The target is an anti-sigma factor antagonist from Acidobacteriota.

Target sequence: MSPRREKRNTVALEITLREQGDVTILDLNGRATIGLGNDLLNAKLRQVVDSGAKKLLINLAGMTQIDSSGISSVVRTFVTMERSNGSLKLLSPLGRVKEVLAVTRLLAAIPTFEDEAKALASFR

Starting nanobody (VHH), numbered sequentially along the chain: QVQLVESGGGLVQAGGSLRLSCAASGSLSDYISVGWYRQAPGKQRELVAAIIGEELTHYADSVKGRFTLSRDNAKNTVYLQMNSLKPEDTAVYYCNVANYQDYWGQGTQVTVSS

Co-folded model of the target and the binder:
């Protein structure tokens, strides 16, 4: 009936939570853009902070797009965690996501890694 | 699209202070980051300071403690207060705002004499 229904399903943001020791890992797949994607990202980040997580790794390898609202959610979470003696770090931004994070200088301000093992080691 | 107009540059002796201003033709809140870059003769343009996502201010190591970045959203203006200036701060200073694309002012010259 409608190919648009299939396109919307394939670009939705999916968030998977993993734990490795005391590090919380969020695997983001898809798009964090205005609407459902940004609402899901913001809600999950708030949930992780409210749960008392002190070490948060956001895996961006599967993210294809992020807009200013999504970036603001990440920044707010980073600042909140730093103030509570926690850490937020980024893993594997690629493509257009890497470009916007570089242009806006977020990659200079938030510790960012290309390798998960190195990212996890950095929290020790 | 957005126009950025820098002012406040000039000649100053080492140890002195300058305040740079950048007036934007549109709302600064439309951008993910706002800040300042500089380019010294024979060198690559480098980040000086940026406000990212409105809550995160990042400074280059070479200016931490001496420079202060601030913004006034009502005036759509970003400021760089530069204290304890050194000859190595001599450069053209560029206002920048960014989202998926960069937008640049034309630059203002800062010259610090010894």
């Amino acid at each position: 009936m409608s190919p648009r229904r299939e396109k919307r399903n394939t670009v939705a943001l999916e968030i998977t939570l993993r734990e490795q020791g005391d590090v919380t890992i969020l695997d983001l797949n898809g798009r964090a853009t205005i609407g459902l994607g940004n609402d899901l990202l913001n809600a999950k980040l708030r949930q992780v902070v409210d749960s008392g997580a002190k070490k948060l790794l956001i895996n961006l390898a599967g993210m294809t797009q992020i807009d200013s609202s999504g970036i603001s959610s990440v920044v707010r979470t980073f600042v909140t965690m730093e103030r509570s003696n926690g850490s937020l770090k980024l893993l594997s931004p690629l493509g257009r996501v890497k470009e916007v994070l570089a242009v806006t200088r977020l990659l200079a301000a938030i510790p960012t890694f290309e390798d998960e093992a190195k990212a996890l080691a950095s929290f020790r | 699209q957005v126009q950025l107009v820098e002012s406040g540059g000039g000649l100053v002796q080492a140890g002195g202070s300058l305040r740079l201003s950048c007036a934007a033709s549109g709302s600064l809140s439309d951008y993910i980051s706002v800040g300042w870059y500089r380019q010294a003769p024979g060198k690559q343009r480098e980040l000086v300071a940026a406000i990212i996502g409105e809550e995160l201010t990042h400074y280059a190591d070479s200016v931490k403690g001496r420079f202060t970045l601030s913004r006034d959203n009502a005036k759509n203006t970003v400021y760089l207060q530069m204290n304890s200036l050194k000859p190595e701060d001599t450069a053209v200073y560029y206002c920048n705002v960014a989202n998926y694309q960069d937008y640049w002012g034309q630059g203002t010259q800062v010259t610090v004499s010894s």

All structures and binding outcomes here are computer predictions, not measurements.

## Mutant 1: I52V

I52V, in the binder's CDR2, lowers predicted affinity. In the parent sequence, Ile52 rests against the target's Arg105 and Leu106, whereas the mutant cannot be placed reliably on the target. Valine is one carbon smaller, which suggests that this position needs enough bulk to reach that patch.

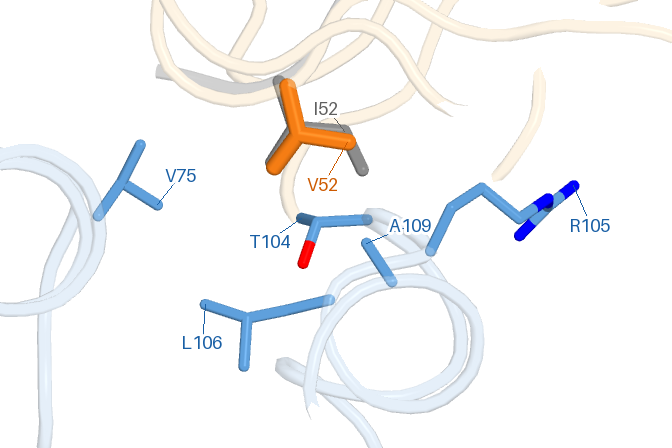
I52V near target Val75, Thr104, Arg105, Leu106 and Ala109, with the old side chain gray, the new one orange and target residues blue. Only one of the repeated predictions is pictured each time, with dashes for its possible hydrogen bonds; the text goes by what most predictions agree on, which may be fewer bonds.

## Mutant 2: I52S+N99G

With I52S+N99G, predicted affinity is much lower, and no dependable binding mode emerges. Serine gives up most of the nonpolar surface that Ile52 offers the target. In CDR3, Asn99 only grazes the target's Val100, Val103 and Thr104, but glycine may loosen the loop. Either edit could contribute.

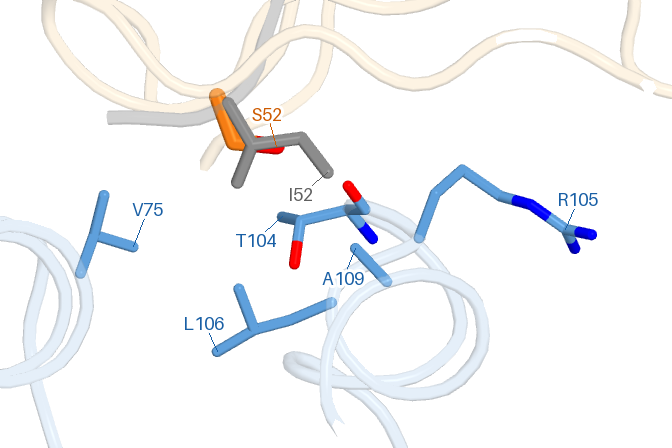
I52S laid onto the parent's pose, near target Arg105 and Leu106.

## Mutant 3: Y100F

Y100F leaves predicted affinity essentially unchanged. The binder's Tyr100 lies against target Ile66 and Val100 and hydrogen-bonds to the Ile66 backbone. Phenylalanine loses that bond but sits against Asp67 and Val100, while target Arg105 gains a hydrogen bond with binder Tyr37 and a salt bridge with Asp102. The hydroxyl seems dispensable, or its loss is offset. The parent keeps tyrosine.

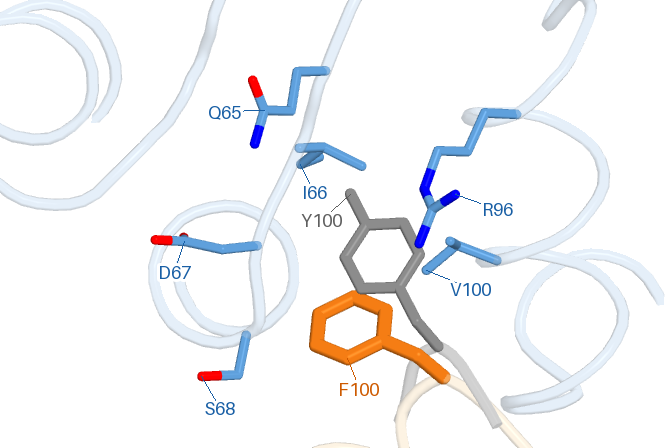
Y100F among target Ile66, Asp67, Ser68 and Val100.

## Mutant 4: I32F+S33L

The CDR1 mutant I32F+S33L is predicted to bind far more weakly. In the parent, Ile32 meets the target's Ser68, Ile71 and Thr104, and Ser33 also touches Thr104. The mutant's placement is uncertain. Enlarging both residues may crowd a close fit, though their effects cannot be separated.

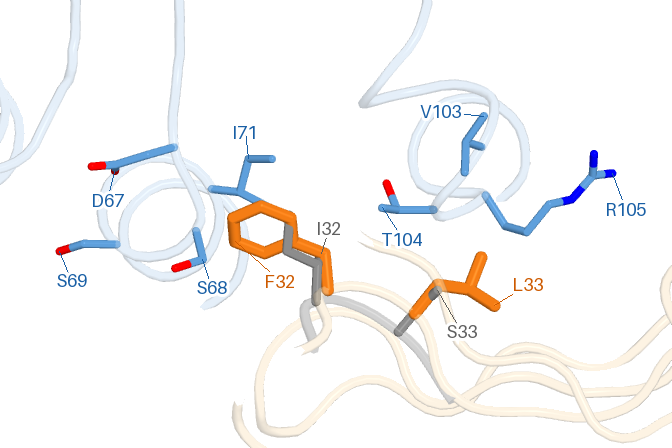
I32F+S33L laid onto the parent's pose, near target Ser68, Ile71 and Thr104.

## Mutant 5: D102E

D102E raises predicted affinity and becomes the parent sequence. Asp102, in CDR3, scarcely reaches the target's Val103, while glutamate settles against it. The extra methylene probably adds packing without giving up the negative charge. Elsewhere, binder Leu56 picks up target Ile110.

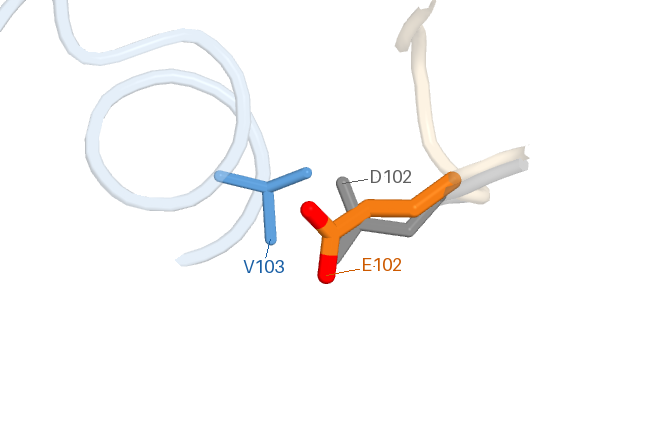
D102E beside target Val103.

## Mutant 6: Q101T

Q101T makes no appreciable difference to predicted affinity, so the parent stands. Neither glutamine nor threonine at this CDR3 position keeps a lasting contact with the target, which plausibly explains the tolerance.

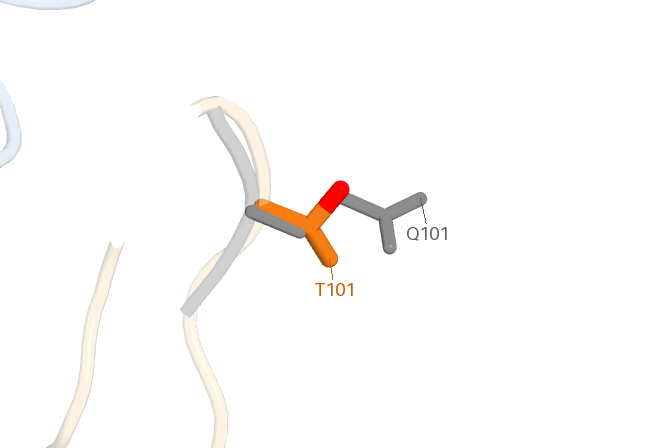
Q101T, with no target residue close enough to be drawn.

## Mutant 7: S33Y+L56A

Predicted affinity falls sharply with S33Y+L56A, and the modelled complex becomes unreliable. The parent's Leu56, in CDR2, covers a hydrophobic patch of target Val75, Phe78, Val79, Ala109 and Ile110, which alanine is probably too short to fill. Tyrosine may also be too large for Ser33's place against target Thr104. The loss could come from either edit or both.

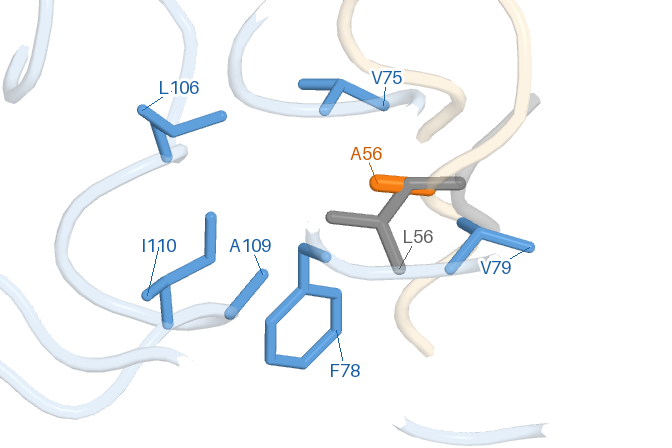
L56A laid onto the parent's pose, near target Val75, Phe78, Val79, Ala109 and Ile110.

## Mutant 8: G53D

G53D is predicted to bind much more tightly and is carried forward. Gly53, in CDR2, only brushes the target's Ser72 and Val75. Aspartate lies against both and hydrogen-bonds to Ser72, apparently filling vacant space with a suitable polar partner.

The surrounding contacts shift too. Binder Ala50 and Asn96 engage target Arg105, and Tyr100 gains Asp67 but loses its bond to Ile66. Binder Glu55 lets go of Arg76, and Leu56 of Ile110.

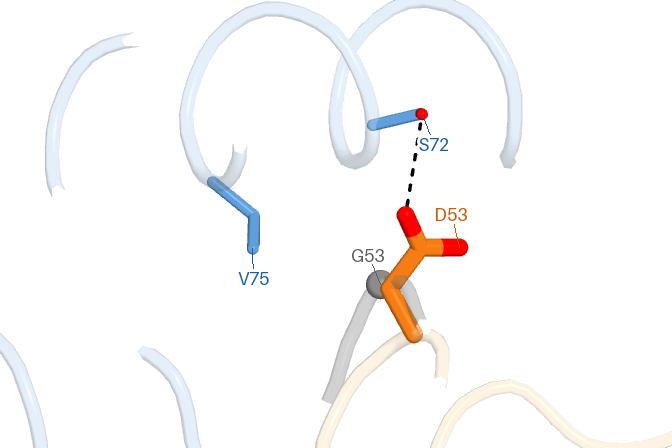
G53D beside target Ser72 and Val75.

## Mutant 9: A98L+Y100D

For A98L+Y100D, predicted affinity is far lower, with no trustworthy docking arrangement. The parent's Ala98 touches target Val103, while Tyr100 lies against Asp67 and Val100 and hydrogen-bonds to the Ser68 backbone. Aspartate removes the ring and may repel the target's Asp67, and leucine may overfill alanine's space. Neither explanation is tested alone.

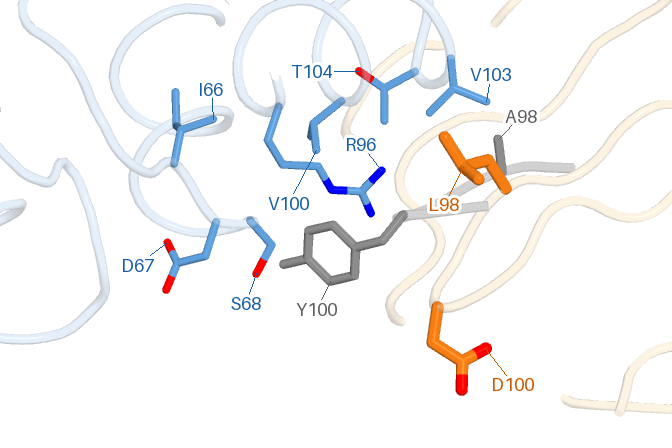
A98L+Y100D laid onto the parent's pose, near target Asp67, Ser68, Val100 and Val103.

## Mutant 10: I52W+E55I+N99L+Q101T

I52W+E55I+N99L+Q101T has higher predicted affinity, and all four edits enter the parent sequence. Trp52 keeps isoleucine's contacts with target Arg105 and Leu106, reaches Ala109 and hydrogen-bonds to the Thr104 backbone, as its broad ring and NH group allow. Ile55 rests on target Val79, which glutamate only skimmed. Leu99 leans on Ser68, where asparagine merely grazed Val103 and Thr104. Position 101 stays marginal.

Binder Asp53 also gains a salt bridge with target Arg76, and Ser33 and Ala98 make new contacts with Thr104, while Ile32, Ala50 and Leu56 lose some packing. This mutant alone cannot apportion the credit.

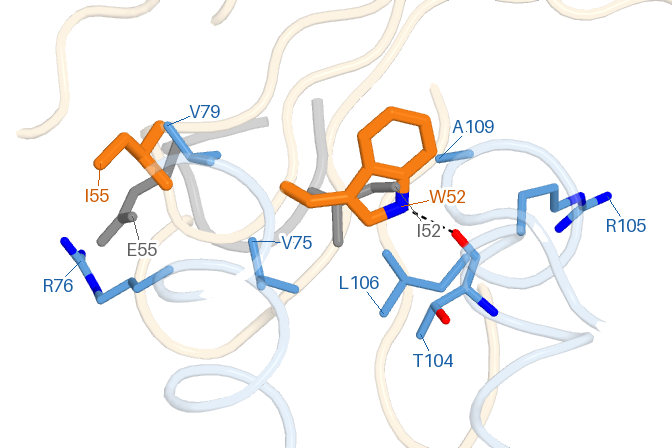
I52W and E55I near target Val79, Thr104, Arg105, Leu106 and Ala109.

## Mutant 11: T57I+H58K

T57I+H58K, in CDR2, is predicted to bind more tightly and becomes the new parent. Position 57 stays off the target before and after, and Lys58 only just reaches target Ala109, where histidine has no persistent contact. These contacts do not explain the gain.

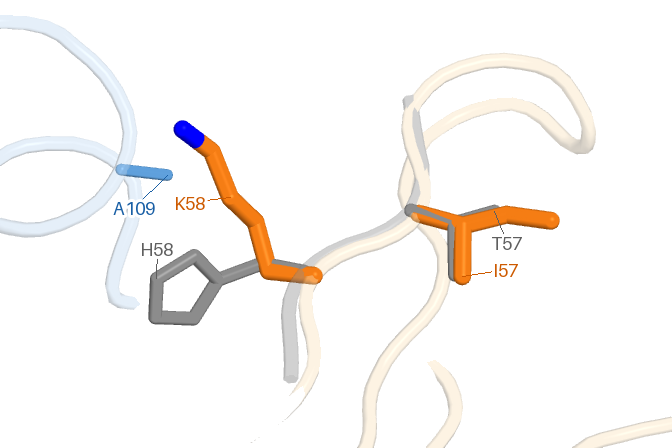
T57I+H58K near target Ala109.

## Mutant 12: S33G+L99V

S33G+L99V brings a large drop in predicted affinity. Glycine gives up Ser33's contact with target Thr104, and valine only grazes the Ser68 that Leu99 rests on. A new contact between binder Trp104 and target Arg105 does not compensate. Both shortened residues probably leave gaps, though their shares of the loss are unknown.

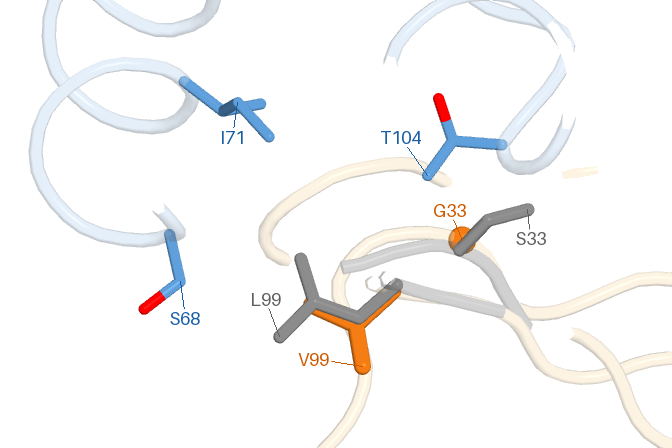
S33G+L99V near target Ser68, Ile71 and Thr104.

## Mutant 13: L99N

Restoring asparagine with L99N lowers predicted affinity. The packing against target Ser68 gives way to faint contacts with Val100, Val103 and Thr104. Binder Asp53 also loses a backbone hydrogen bond with Arg76, although Trp104 gains Arg105. This isolated edit supports leucine at 99, probably because its nonpolar end fits the space better than an amide does.

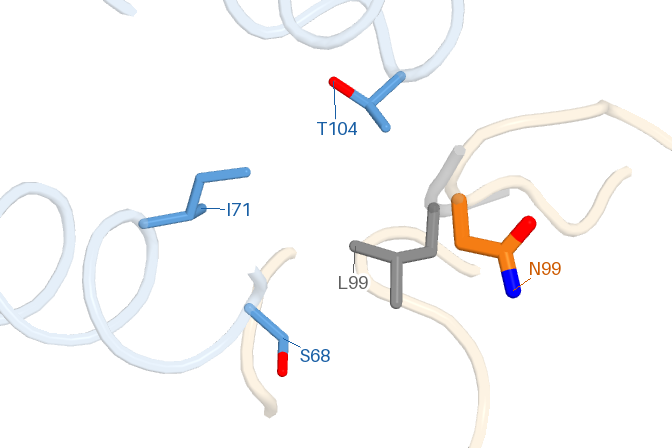
L99N near target Ser68, Ile71 and Thr104.

## Mutant 14: E102Y

The E102Y mutant is predicted to bind more weakly. In the current parent, Glu102 both touches target Val103 and forms a salt bridge with Arg105. Tyrosine keeps the packing but has no charge to pair with arginine, the likely cause of the loss. Binder Ala98 also shifts from target Thr104 to Val103.

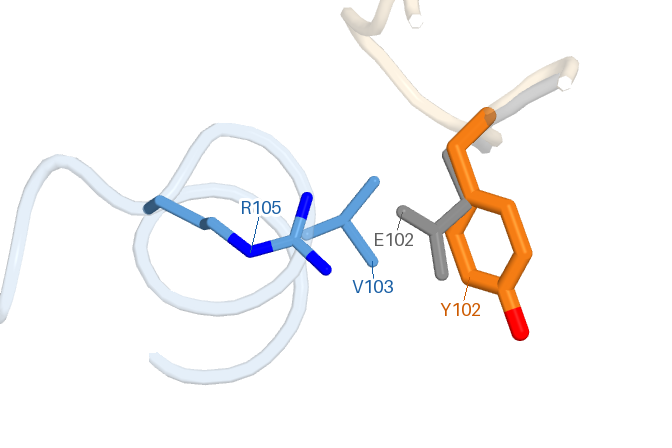
E102Y beside target Val103 and Arg105.

## Mutant 15: L56I

With L56I, predicted affinity is much lower. Both isomers contact the target's Val75, Phe78 and Val79, and binder Ile55 even gains Val75 and Arg76, so the contacts do not account for the result. Isoleucine branches closer to the backbone, which may spoil the fit or the loop's shape.

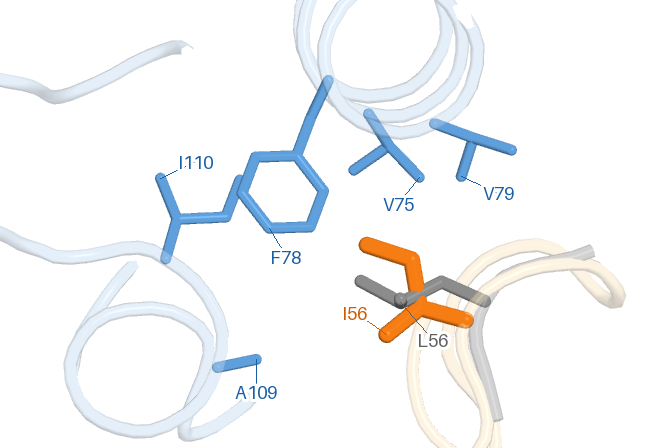
L56I beside target Val75, Phe78 and Val79.

## Mutant 16: W52I

W52I restores the starting residue and is predicted to bind far more weakly. Isoleucine keeps target Arg105 but loses Leu106, Ala109 and the hydrogen bond to the Thr104 backbone. Binder Asp53, Ala98 and Leu99 also lose contacts, despite gains at Tyr37 and Ile55. Tryptophan therefore seems to seat the wider interface, consistent with the earlier decline from isoleucine to valine.

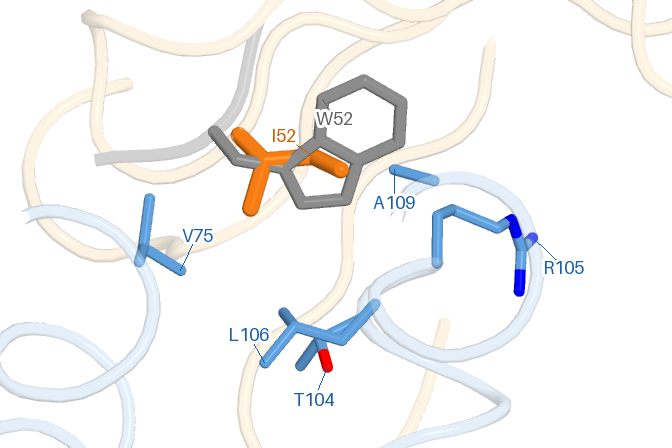
W52I near target Thr104, Arg105, Leu106 and Ala109.

## What this target wants from a binder

The best design is mutant 11, which carries I52W+G53D+E55I+T57I+H58K+N99L+Q101T+D102E. Its interface is modelled with confidence, and its predicted affinity is much higher than that of the starting nanobody.

Final sequence: QVQLVESGGGLVQAGGSLRLSCAASGSLSDYISVGWYRQAPGKQRELVAAIWDEILIKYADSVKGRFTLSRDNAKNTVYLQMNSLKPEDTAVYYCNVALYTEYWGQGTQVTVSS

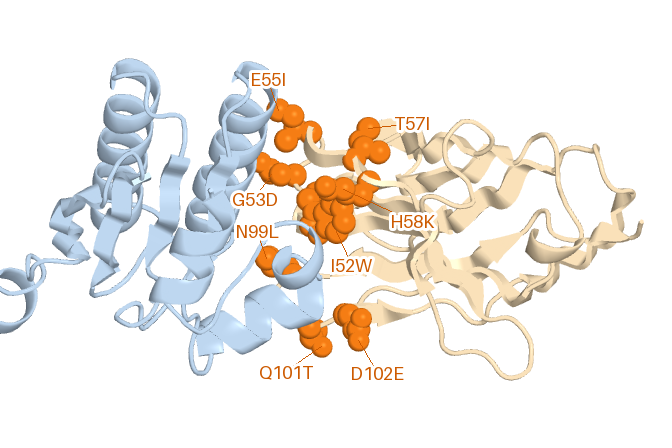
The final complex, with the target pale blue, the binder pale orange and side chains that differ from the start as orange spheres.

In CDR2, the predictions favor tryptophan at 52, spanning target Arg105, Leu106 and Ala109 and bonding to the Thr104 backbone. They favor aspartate at 53, paired with target Ser72 and Arg76, and leucine specifically at 56, on the hydrophobic patch of Val75, Phe78 and Val79. In CDR3, they favor leucine at 99 against target Ser68, an aromatic ring at 100 against Asp67 and Val100, and glutamate at 102 to reach both Val103 and Arg105.

The evidence is less direct for keeping binder Ile32 against target Ile71 and the small Ser33 and Ala98 against Thr104, since these change only in combinations. The same caution applies to Ile55, Ile57 and Lys58. Framework Tyr37 touches target Arg105 but is never varied, and position 101 accepts either glutamine or threonine.

The predictions argue against smaller side chains at binder position 52, isoleucine at 56, asparagine at 99 and trading the charge at 102 for a ring. More tentatively, they disfavor bulkier residues at 32, 33 and 98, glycine at 33, alanine at 56, glycine or valine at 99, and an acid at 100 beside the target's Asp67.